Student: A glutamate at the end of a target helix draws an arginine from each antibody chain. It belongs to a putative Se/S carrier protein-like domain-containing protein from Thermincola.

Target: MLQDIFNLTEFCVITFPNTQSALQAEKILTEEGAEFVLIPTPREISASCGLAVKCSRSNSERYLQILKAKRVPCGDTHYFNRPPRR

Starting antibody Fv: VH: QVHLVQSGSELKKPGASVKVSCKASGYTYTIVNYKWVRQAPGQGLEWMGWIRVGSGETAYAQGFTGRFVFSLDTSVDTAFLEISSLKTEDTGIYYCATMKVYKFFGLVRTTGGLDVWGRGTLVTVSS VL: QSVLTQPPSASGTPGQSVNISCSGSSSNIGGDDVYWYQQLPGTAPKLLIYRNNKRLSGVPDRFSGSKSDTSASLAISGLRSEDEADYYCATRDILLSRDLFGGGTKLTVL

Folding the sequences together gives this model.
């Protein structure tokens, strides 16, 4: 059963210093079997490139470890809790 | 509807070489890598390593870093395992496998596991 | 010697429940997701359980997975003769970037 990442109530957003790093992260996470979505960086998050990775909160630490091990530059990780859709 | 079609059984003598093929067909998902798994007679499953589509980057598990070579021909969606200088202990079933990856508008959906397997190729090495 | 330790065999009678354990460490089961594969006699393995406890489409709900600390378990309720197979846990060692299989458990349904 695949997860609907767009509608998560608890999620994280991993930011990147530049577009190249964000695209590298997308490639690495895909190859490692992660579930995520590449999104425009949310307006709530200032001073970042235009792309970020959204994933479930429970997976965030594992995905960050994958990116670190592959030497992908990452910015800050932001955590959200928003109401479920009706 | 998704298949990895492997080449047929091989009977070889020690010192020979073998090339096992693994052709992807009938799929609607993205293949990002092929993983290879060996199963010796009466034994469990053993990771051999993987090859990434596109870059061709390989990784080999310990014990498979010499005589075992993974390769790709992406023009026909086929992965290969070549074993040189065959030994009798190379006898076993060789599986290729991959994970289904669905990409849509930035979304990546996958189980993260090997949910597509070939039927296996029996390689017998006997004097 | 498998890094992921499974009992070599398990057994039960039709209708019973069994658990197949998989013991590892903080760098594998403790740090990454666990997968379970079923291998019926003479066939390729197939994925049953992914991401610790999720059933692949088409897998009966009598199969369930769980994980606690550095151990994982595959539970099979309502055993049937067709469940007679070898079962493998699998995960990745994140520190070593290495795929791992358990040694496998041969399930016999008596």
């Amino acid at each position: 059963m695949l997860q609907d990442i767009f509608n998560l109530t608890e999620f994280c957003v991993i930011t990147f210093p530049n577009t190249q790093s964000a695209l590298q992260a997308e490639k690495i996470l895909t190859e490692e079997g992660a579930e995520f979505v590449l999104i425009p960086t949310p307006r709530e998050i200032s001073a970042s490139c235009g792309l970020a990775v959204k994933c479930s909160r429970s997976n965030s630490e594992r995905y960050l470890q994958i990116l670190k091990a592959k030497r992908v530059p990452c910015g800050d990780t932001h955590y959200f809790n928003r109401p479920p859709r009706r | 509807q998704v298949h990895l079609v492997q080449s047929g059984s091989e009977l070889k003598k020690p010192g020979a070489s073998v090339k096992v093929s693994c052709k992807a067909s009938g799929y609607t998902y993205t293949i990002v890598n092929y993983k290879w798994v060996r199963q010796a007679p009466g034994q469990g499953l053993e990771w051999m390593g993987w090859i990434r589509v596109g870059s061709g980057e390989t990784a080999y598990a310990q014990g498979f870093t010499g005589r075992f070579v993974f390769s790709l021909d992406t023009s026909v969606d086929t992965a290969f395992l070549e074993i040189s200088s065959l030994k009798t202990e190379d006898t076993g079933i060789y599986y290729c496998a991959t994970m289904k990856v669905y990409k849509f508008f930035g979304l990546v959906r996958t189980t993260g596991g090997l949910d597509v397997w070939g039927r296996g190729t029996l390689v017998t090495v006997s004097s | 010697q498998s890094v992921l330790t499974q009992p070599p065999s398990a057994s039960g009678t039709p209708g019973q429940s069994v658990n197949i354990s998989c013991s590892g460490s903080s760098s594998n089961i403790g740090g990454d997701d666990v997968y379970w594969y079923q291998q019926l006699p003479g066939t390729a393995p197939k994925l049953l359980i992914y991401r610790n406890n999720k059933r692949l489409s088409g897998v009966p709900d009598r199969f369930s997975g769980s994980k606690s600390d550095t151990s994982a378990s595959l539970a099979i309720s309502g055993l049937r003769s067709e469940d007679e197979a070898d079962y493998y846990c699998a995960t990745r060692d994140i520190l070593l970037s290495r795929d791992l299989f358990g040694g496998g458990t041969k399930l016999t349904v008596l």

What surrounds that glutamate?

Tutor: That is Glu32, in an acidic stretch with Glu31 and Glu35. Target residues have no prefix, H: and L: mark the binder's heavy and light chains, and numbering is sequential along each. CDR-H3 reaches a hydrophobic patch at Leu2, Phe6 and Val37, while CDR-L1 meets Arg62. All structures and outcomes here are computed predictions, not experimental measurements.

Student: With the start as the reference, what do H:p.Val101Ile, H:p.Val108Leu and L:p.Asp32Glu do?

Tutor: Predicted binding is greatly reduced. In the reference, H:Val101 grazes Thr30, H:Val108 rests against Thr30 and Phe36, and L:Asp32 forms a salt bridge with Arg62. The candidate cannot be placed reliably, so contacts offer no explanation.

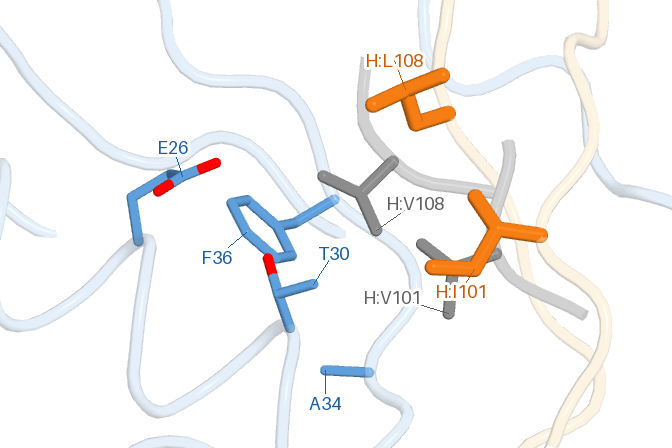
H:p.Val108Leu and H:p.Val101Ile are overlaid on the reference pose near Thr30 and Phe36, with old side chains gray, new ones orange and target residues blue. These views use one predicted model apiece and draw its polar contacts as dashes; only those that persist from model to model count as bonds in the text.

Student: What about H:p.Asn33Arg, L:p.Gly31Arg and L:p.Ile94Met?

Tutor: The calculation favors them, making this the reference. All three old residues only brush the target. Now H:Arg33 forms a salt bridge with Glu32, and flexible L:Met94 settles among Glu32, Ala34, Arg62 and Ile66, while L:Arg31 stays marginal. Longer reach plausibly helps, though no substitution is isolated.

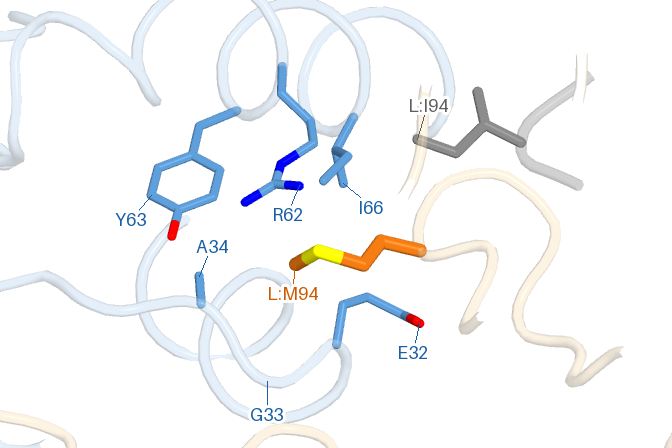
L:p.Ile94Met is shown near Glu32, Ala34, Arg62 and Ile66, with the old binder overlaid on the new pose.

Student: And H:p.Gly112His, L:p.Met94Gly and L:p.Ser97Arg?

Tutor: They are strongly disfavored by the calculation, and no trustworthy pose emerges. Possible causes include losing the methionine's packing, losing L:Ser97's hydrogen bonds to Glu32 and Lys70, and crowding Gly33, which H:Gly112 skims.

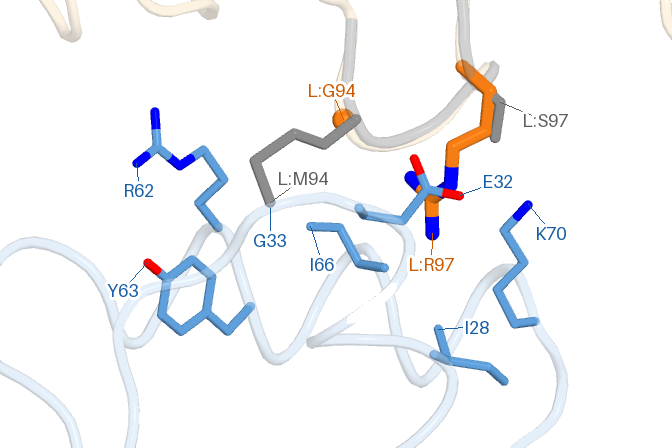
L:p.Met94Gly and L:p.Ser97Arg are overlaid on the reference pose near Glu32, Ile66 and Lys70.

Student: How do H:p.Arg52Lys, H:p.Val101Ile and H:p.Tyr102Phe fare?

Tutor: Predicted binding is improved, and all three carry forward. H:Lys52 keeps the arginine's salt bridge to Glu31, the larger H:Ile101 turns a glancing touch on Thr30 into packing, and H:Phe102, like the tyrosine, has no consistent partner. H:Arg33 also gains a hydrogen bond to Glu31's backbone.

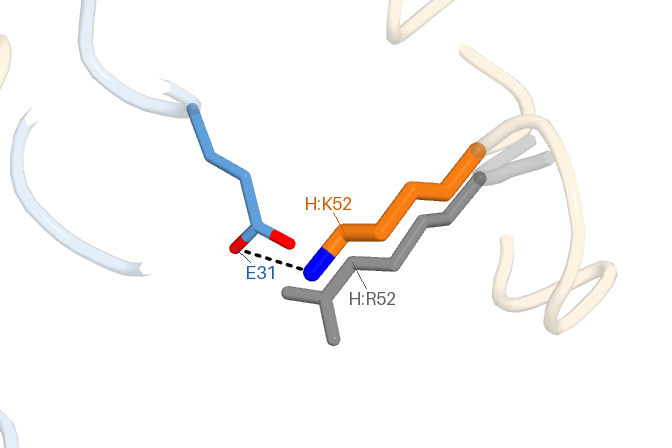
H:p.Arg52Lys is shown beside Glu31.

Student: What happens with H:p.Val108Leu and L:p.Asp93Val?

Tutor: The pair is predicted to stabilize the complex and joins the reference. H:Leu108 keeps Thr30 but loses the valine's packing and backbone hydrogen bond with Phe36. Neither residue at L:93 steadily meets the target. Elsewhere, CDR-H3 sheds contacts while L:Lys54 gains Glu35 and L:Leu95 gains Ile66, a trade that does not clearly explain the result.

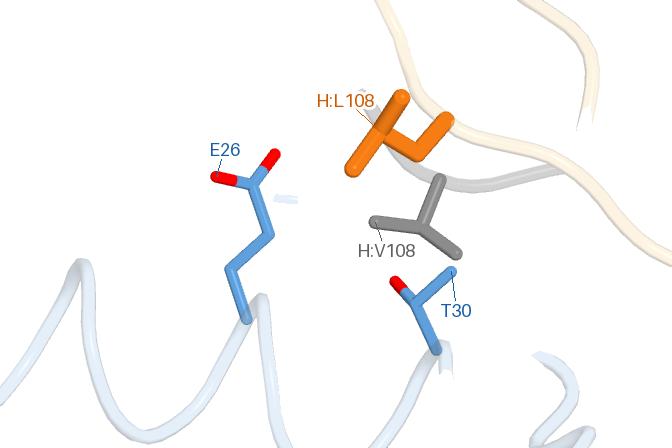
H:p.Val108Leu is shown near Glu26 and Thr30, with the old binder overlaid on the new pose.

Student: And L:p.Asp32Glu with L:p.Arg92Trp?

Tutor: This candidate is favored by the calculation and becomes the reference. L:Glu32 preserves the bridge to Arg62. L:Trp92 exchanges the arginine's salt bridge with target Glu32 for a hydrogen bond, retaining the packing and the bond to its backbone. An indole offers both a broad face and a donor, which may suit this spot.

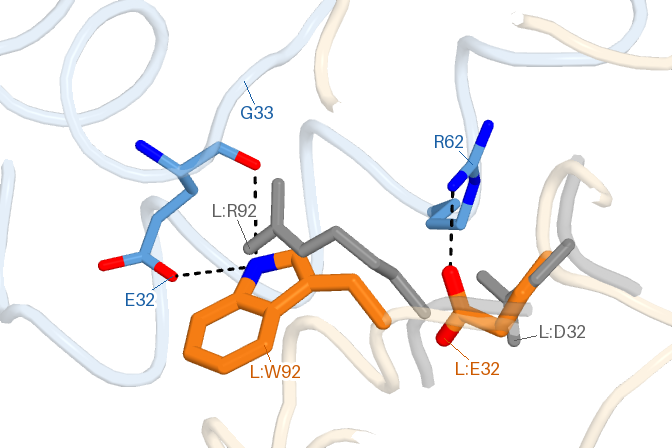
L:p.Arg92Trp and L:p.Asp32Glu are shown with target Glu32, Gly33 and Arg62.

Student: What follows from H:p.Leu107Ile, H:p.Thr110Ile and H:p.Gly112Lys?

Tutor: Predicted binding is sharply reduced. H:Ile107 keeps Phe6 and Val37 and adds a backbone bond to Leu38, H:Ile110 reaches Leu2 and Glu35, and H:Lys112 finds no lasting partner. However, H:Met99 leaves Gly33, H:Leu108 leaves Thr30 and H:Arg109 leaves Leu2. Bulk at two formerly marginal positions may displace the loop.

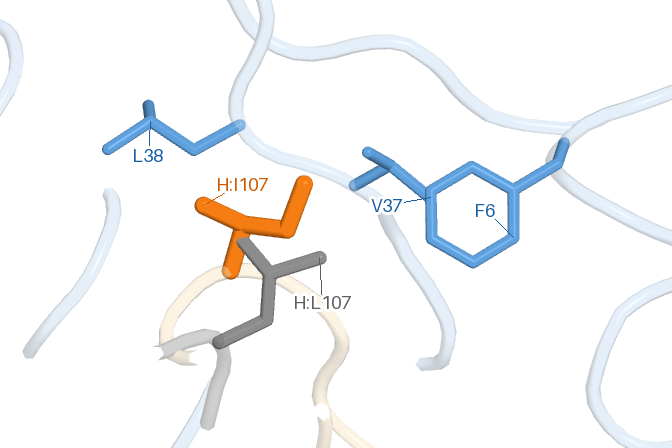
H:p.Leu107Ile is shown with Phe6, Val37 and Leu38.

Student: What does L:p.Lys54Tyr do alone?

Tutor: Predicted binding is essentially unchanged, so the lysine stays. Its salt bridge with Glu35 gives way to a faint tyrosine contact, suggesting that this bridge contributes little.

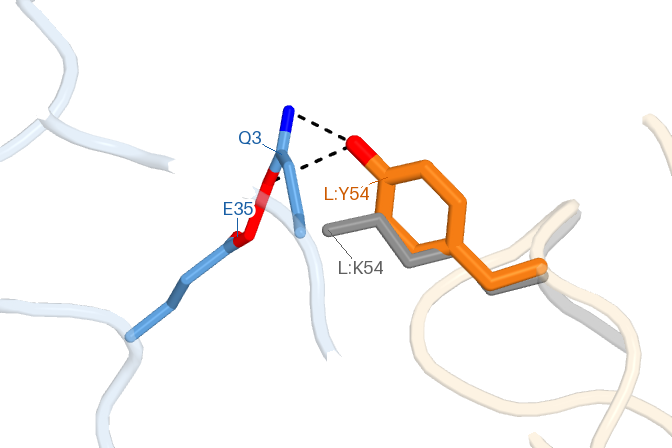
L:p.Lys54Tyr is shown near Gln3 and Glu35.

Student: How about H:p.Leu108Glu with L:p.Arg51Gly?

Tutor: They are predicted to destabilize the complex greatly. H:Leu108 lies against Glu26 and Thr30, whereas glutamate hardly reaches Thr30 and may be repelled by Glu26. Glycine loses L:Arg51's hydrogen bond to the Gly33 backbone and its packing against Glu35. Either change could dominate.

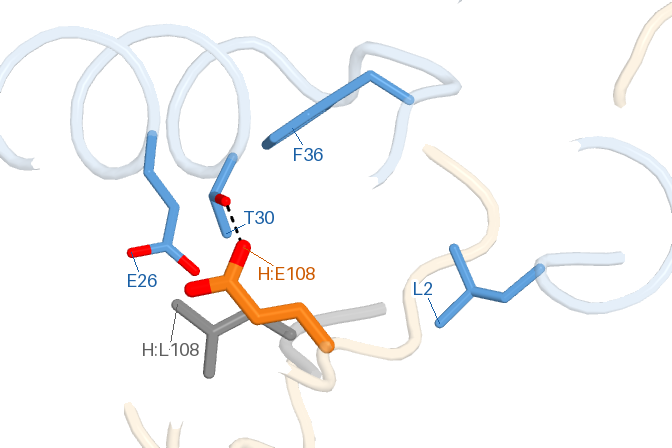
H:p.Leu108Glu is shown near Glu26 and Thr30.

Student: And H:p.Leu108Phe, H:p.Arg109Lys and L:p.Arg31Lys?

Tutor: These leave predicted binding about unchanged, and the reference stands. H:Phe108 covers the same residues as leucine, H:Lys109 meets Met1 instead of Leu2, and L:Lys31 keeps a backbone hydrogen bond to Arg62 while losing the arginine's bond to Gln65. Each retains its broad chemical character, which may explain the tolerance.

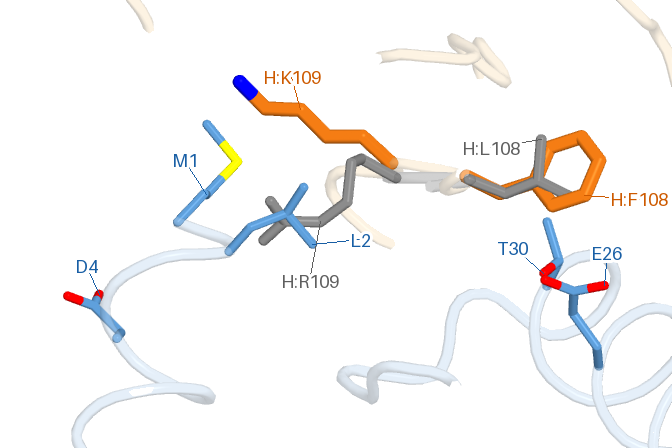
H:p.Leu108Phe and H:p.Arg109Lys are shown with Met1, Leu2, Glu26 and Thr30.

Student: What of H:p.Met99Tyr and H:p.Leu108Tyr?

Tutor: The calculation disfavors them. H:Tyr99 replaces methionine's packing against Gly33 with hydrogen bonds to the Thr30 and Glu31 backbones. H:Tyr108 keeps leucine's partners, and H:Phe104 loses Leu2. The new bonds perhaps fail to repay the lost packing and the cost of taking hydroxyls out of water.

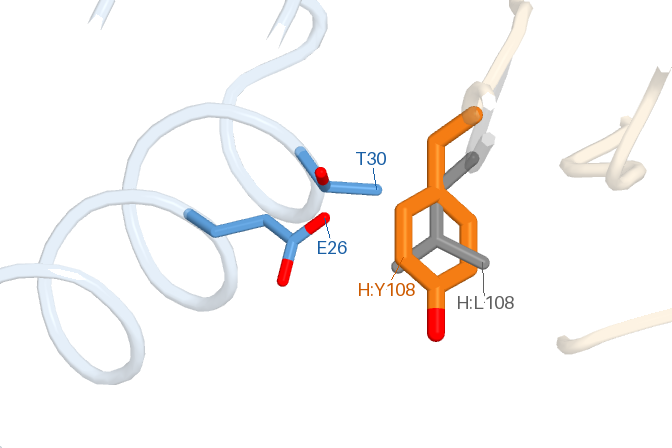
H:p.Leu108Tyr is shown with Glu26 and Thr30.

Student: What is the effect of H:p.Arg33Leu?

Tutor: Predicted binding is greatly reduced. Arginine supplies both a salt bridge to Glu32 and a hydrogen bond to Glu31's backbone. Leucine can make neither and merely brushes Glu31. As the only substitution, it points to this arginine as an anchor on the acidic helix end.

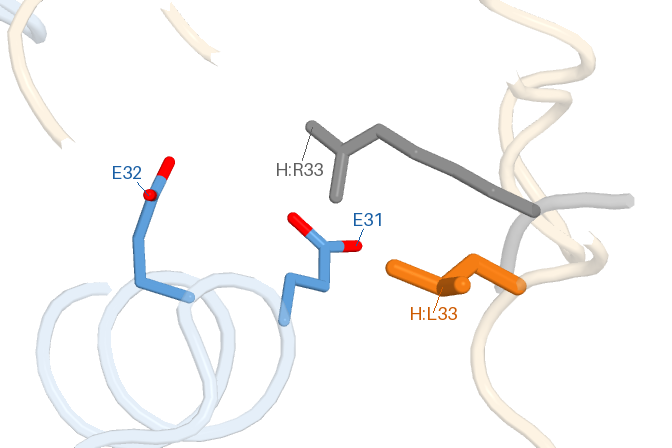
H:p.Arg33Leu is shown beside Glu31 and Glu32.

Student: And H:p.Arg109Ser?

Tutor: It is predicted to stabilize the complex and enters the reference. Arginine contacts Leu2, while serine nestles against both Met1 and Leu2, and L:Tyr50 also gains Met1. A short, neutral side chain may let the target's amino terminus fit more closely.

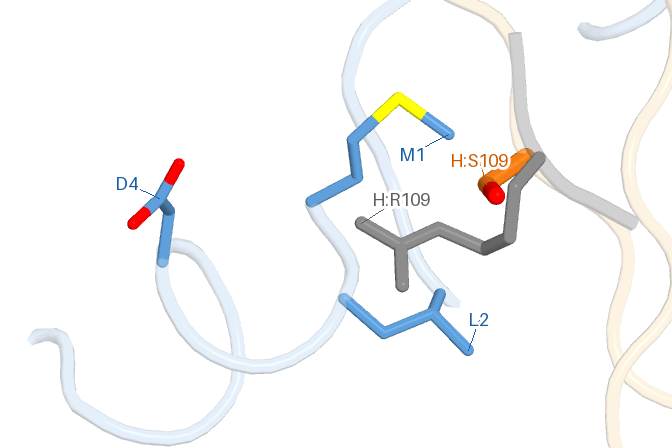
H:p.Arg109Ser is shown with Met1, Leu2 and Asp4.

Student: How do H:p.Thr110Met and H:p.Gly112Glu compare?

Tutor: The calculation strongly disfavors them. H:Met110 presses against Met1 and Glu35 where threonine makes only light contacts, and H:Glu112 skims Met1 rather than Gly33. Meanwhile H:Leu107 loses Leu2 and Phe6, and H:Phe102 loses Met1. Despite new polar bonds elsewhere, the loop seems to lose its hydrophobic seat.

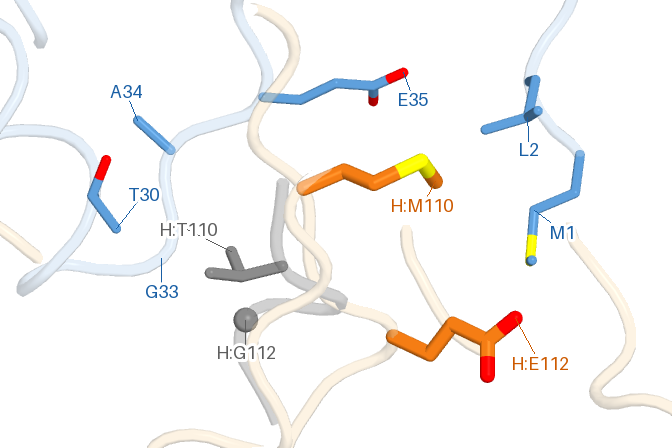
H:p.Thr110Met and H:p.Gly112Glu are shown near Met1, Gly33 and Glu35.

Student: What about H:p.Arg33Lys with H:p.Thr110Tyr?

Tutor: Predicted binding is much reduced. H:Lys33 keeps the bond to Glu31's backbone but loses the Glu32 bridge. H:Tyr110 packs far more widely than threonine and bonds to Ala34's backbone, yet H:Ile101, H:Phe102 and H:Phe104 lose their packing. The two effects cannot be separated.

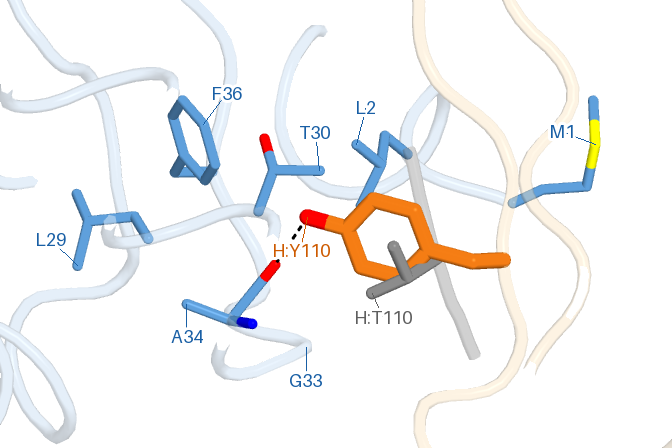
H:p.Thr110Tyr is shown among Leu2, Thr30, Gly33 and Ala34.

Student: Which candidate is best overall?

Tutor: The one that adds H:p.Arg109Ser, with predicted binding greatly improved over the start and a confidently modelled interface. It also carries H:p.Asn33Arg, H:p.Arg52Lys, H:p.Val101Ile, H:p.Tyr102Phe, H:p.Val108Leu, L:p.Gly31Arg, L:p.Asp32Glu, L:p.Arg92Trp, L:p.Asp93Val and L:p.Ile94Met.

Its sequence: VH: QVHLVQSGSELKKPGASVKVSCKASGYTYTIVRYKWVRQAPGQGLEWMGWIKVGSGETAYAQGFTGRFVFSLDTSVDTAFLEISSLKTEDTGIYYCATMKIFKFFGLLSTTGGLDVWGRGTLVTVSS VL: QSVLTQPPSASGTPGQSVNISCSGSSSNIGREDVYWYQQLPGTAPKLLIYRNNKRLSGVPDRFSGSKSDTSASLAISGLRSEDEADYYCATWVMLLSRDLFGGGTKLTVL

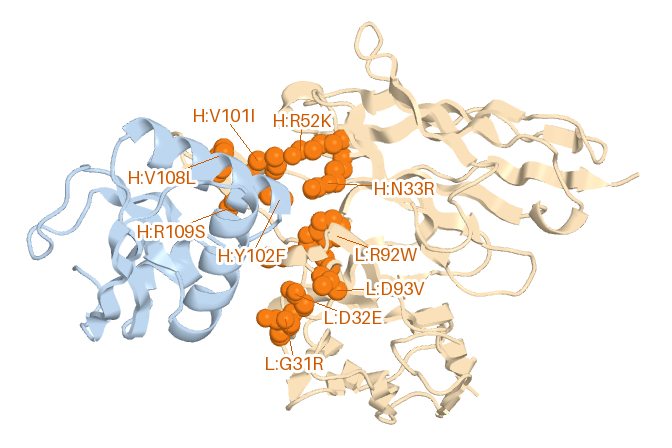
The whole final complex shows the target in pale blue and the binder in pale orange, with side chains that differ from the start as orange spheres.

Student: So what does this target want from a binder?

Tutor: The predictions favor positive charges and hydrogen-bond donors around Glu31, Glu32 and Gly33. H:Arg33 has the clearest support, accompanied by H:Lys52, L:Arg51 and L:Trp92. The favored designs also keep acids at L:32 and L:33 facing Arg62, with L:Met94 packed alongside.

In CDR-H3, they favor hydrophobic side chains at H:101 and H:108 against Thr30, and at H:102, H:104 and H:107 over the patch of Met1, Leu2, Phe6 and Val37, with a small serine at H:109.

They argue against replacing H:Arg33 and, from combined substitutions only, against enlarging H:Thr110 or H:Gly112, placing an acid at H:108, or cutting L:Arg51 or L:Met94 down to glycine. Extra contacts at one position are not expected to help when they cost the neighboring residues their packing.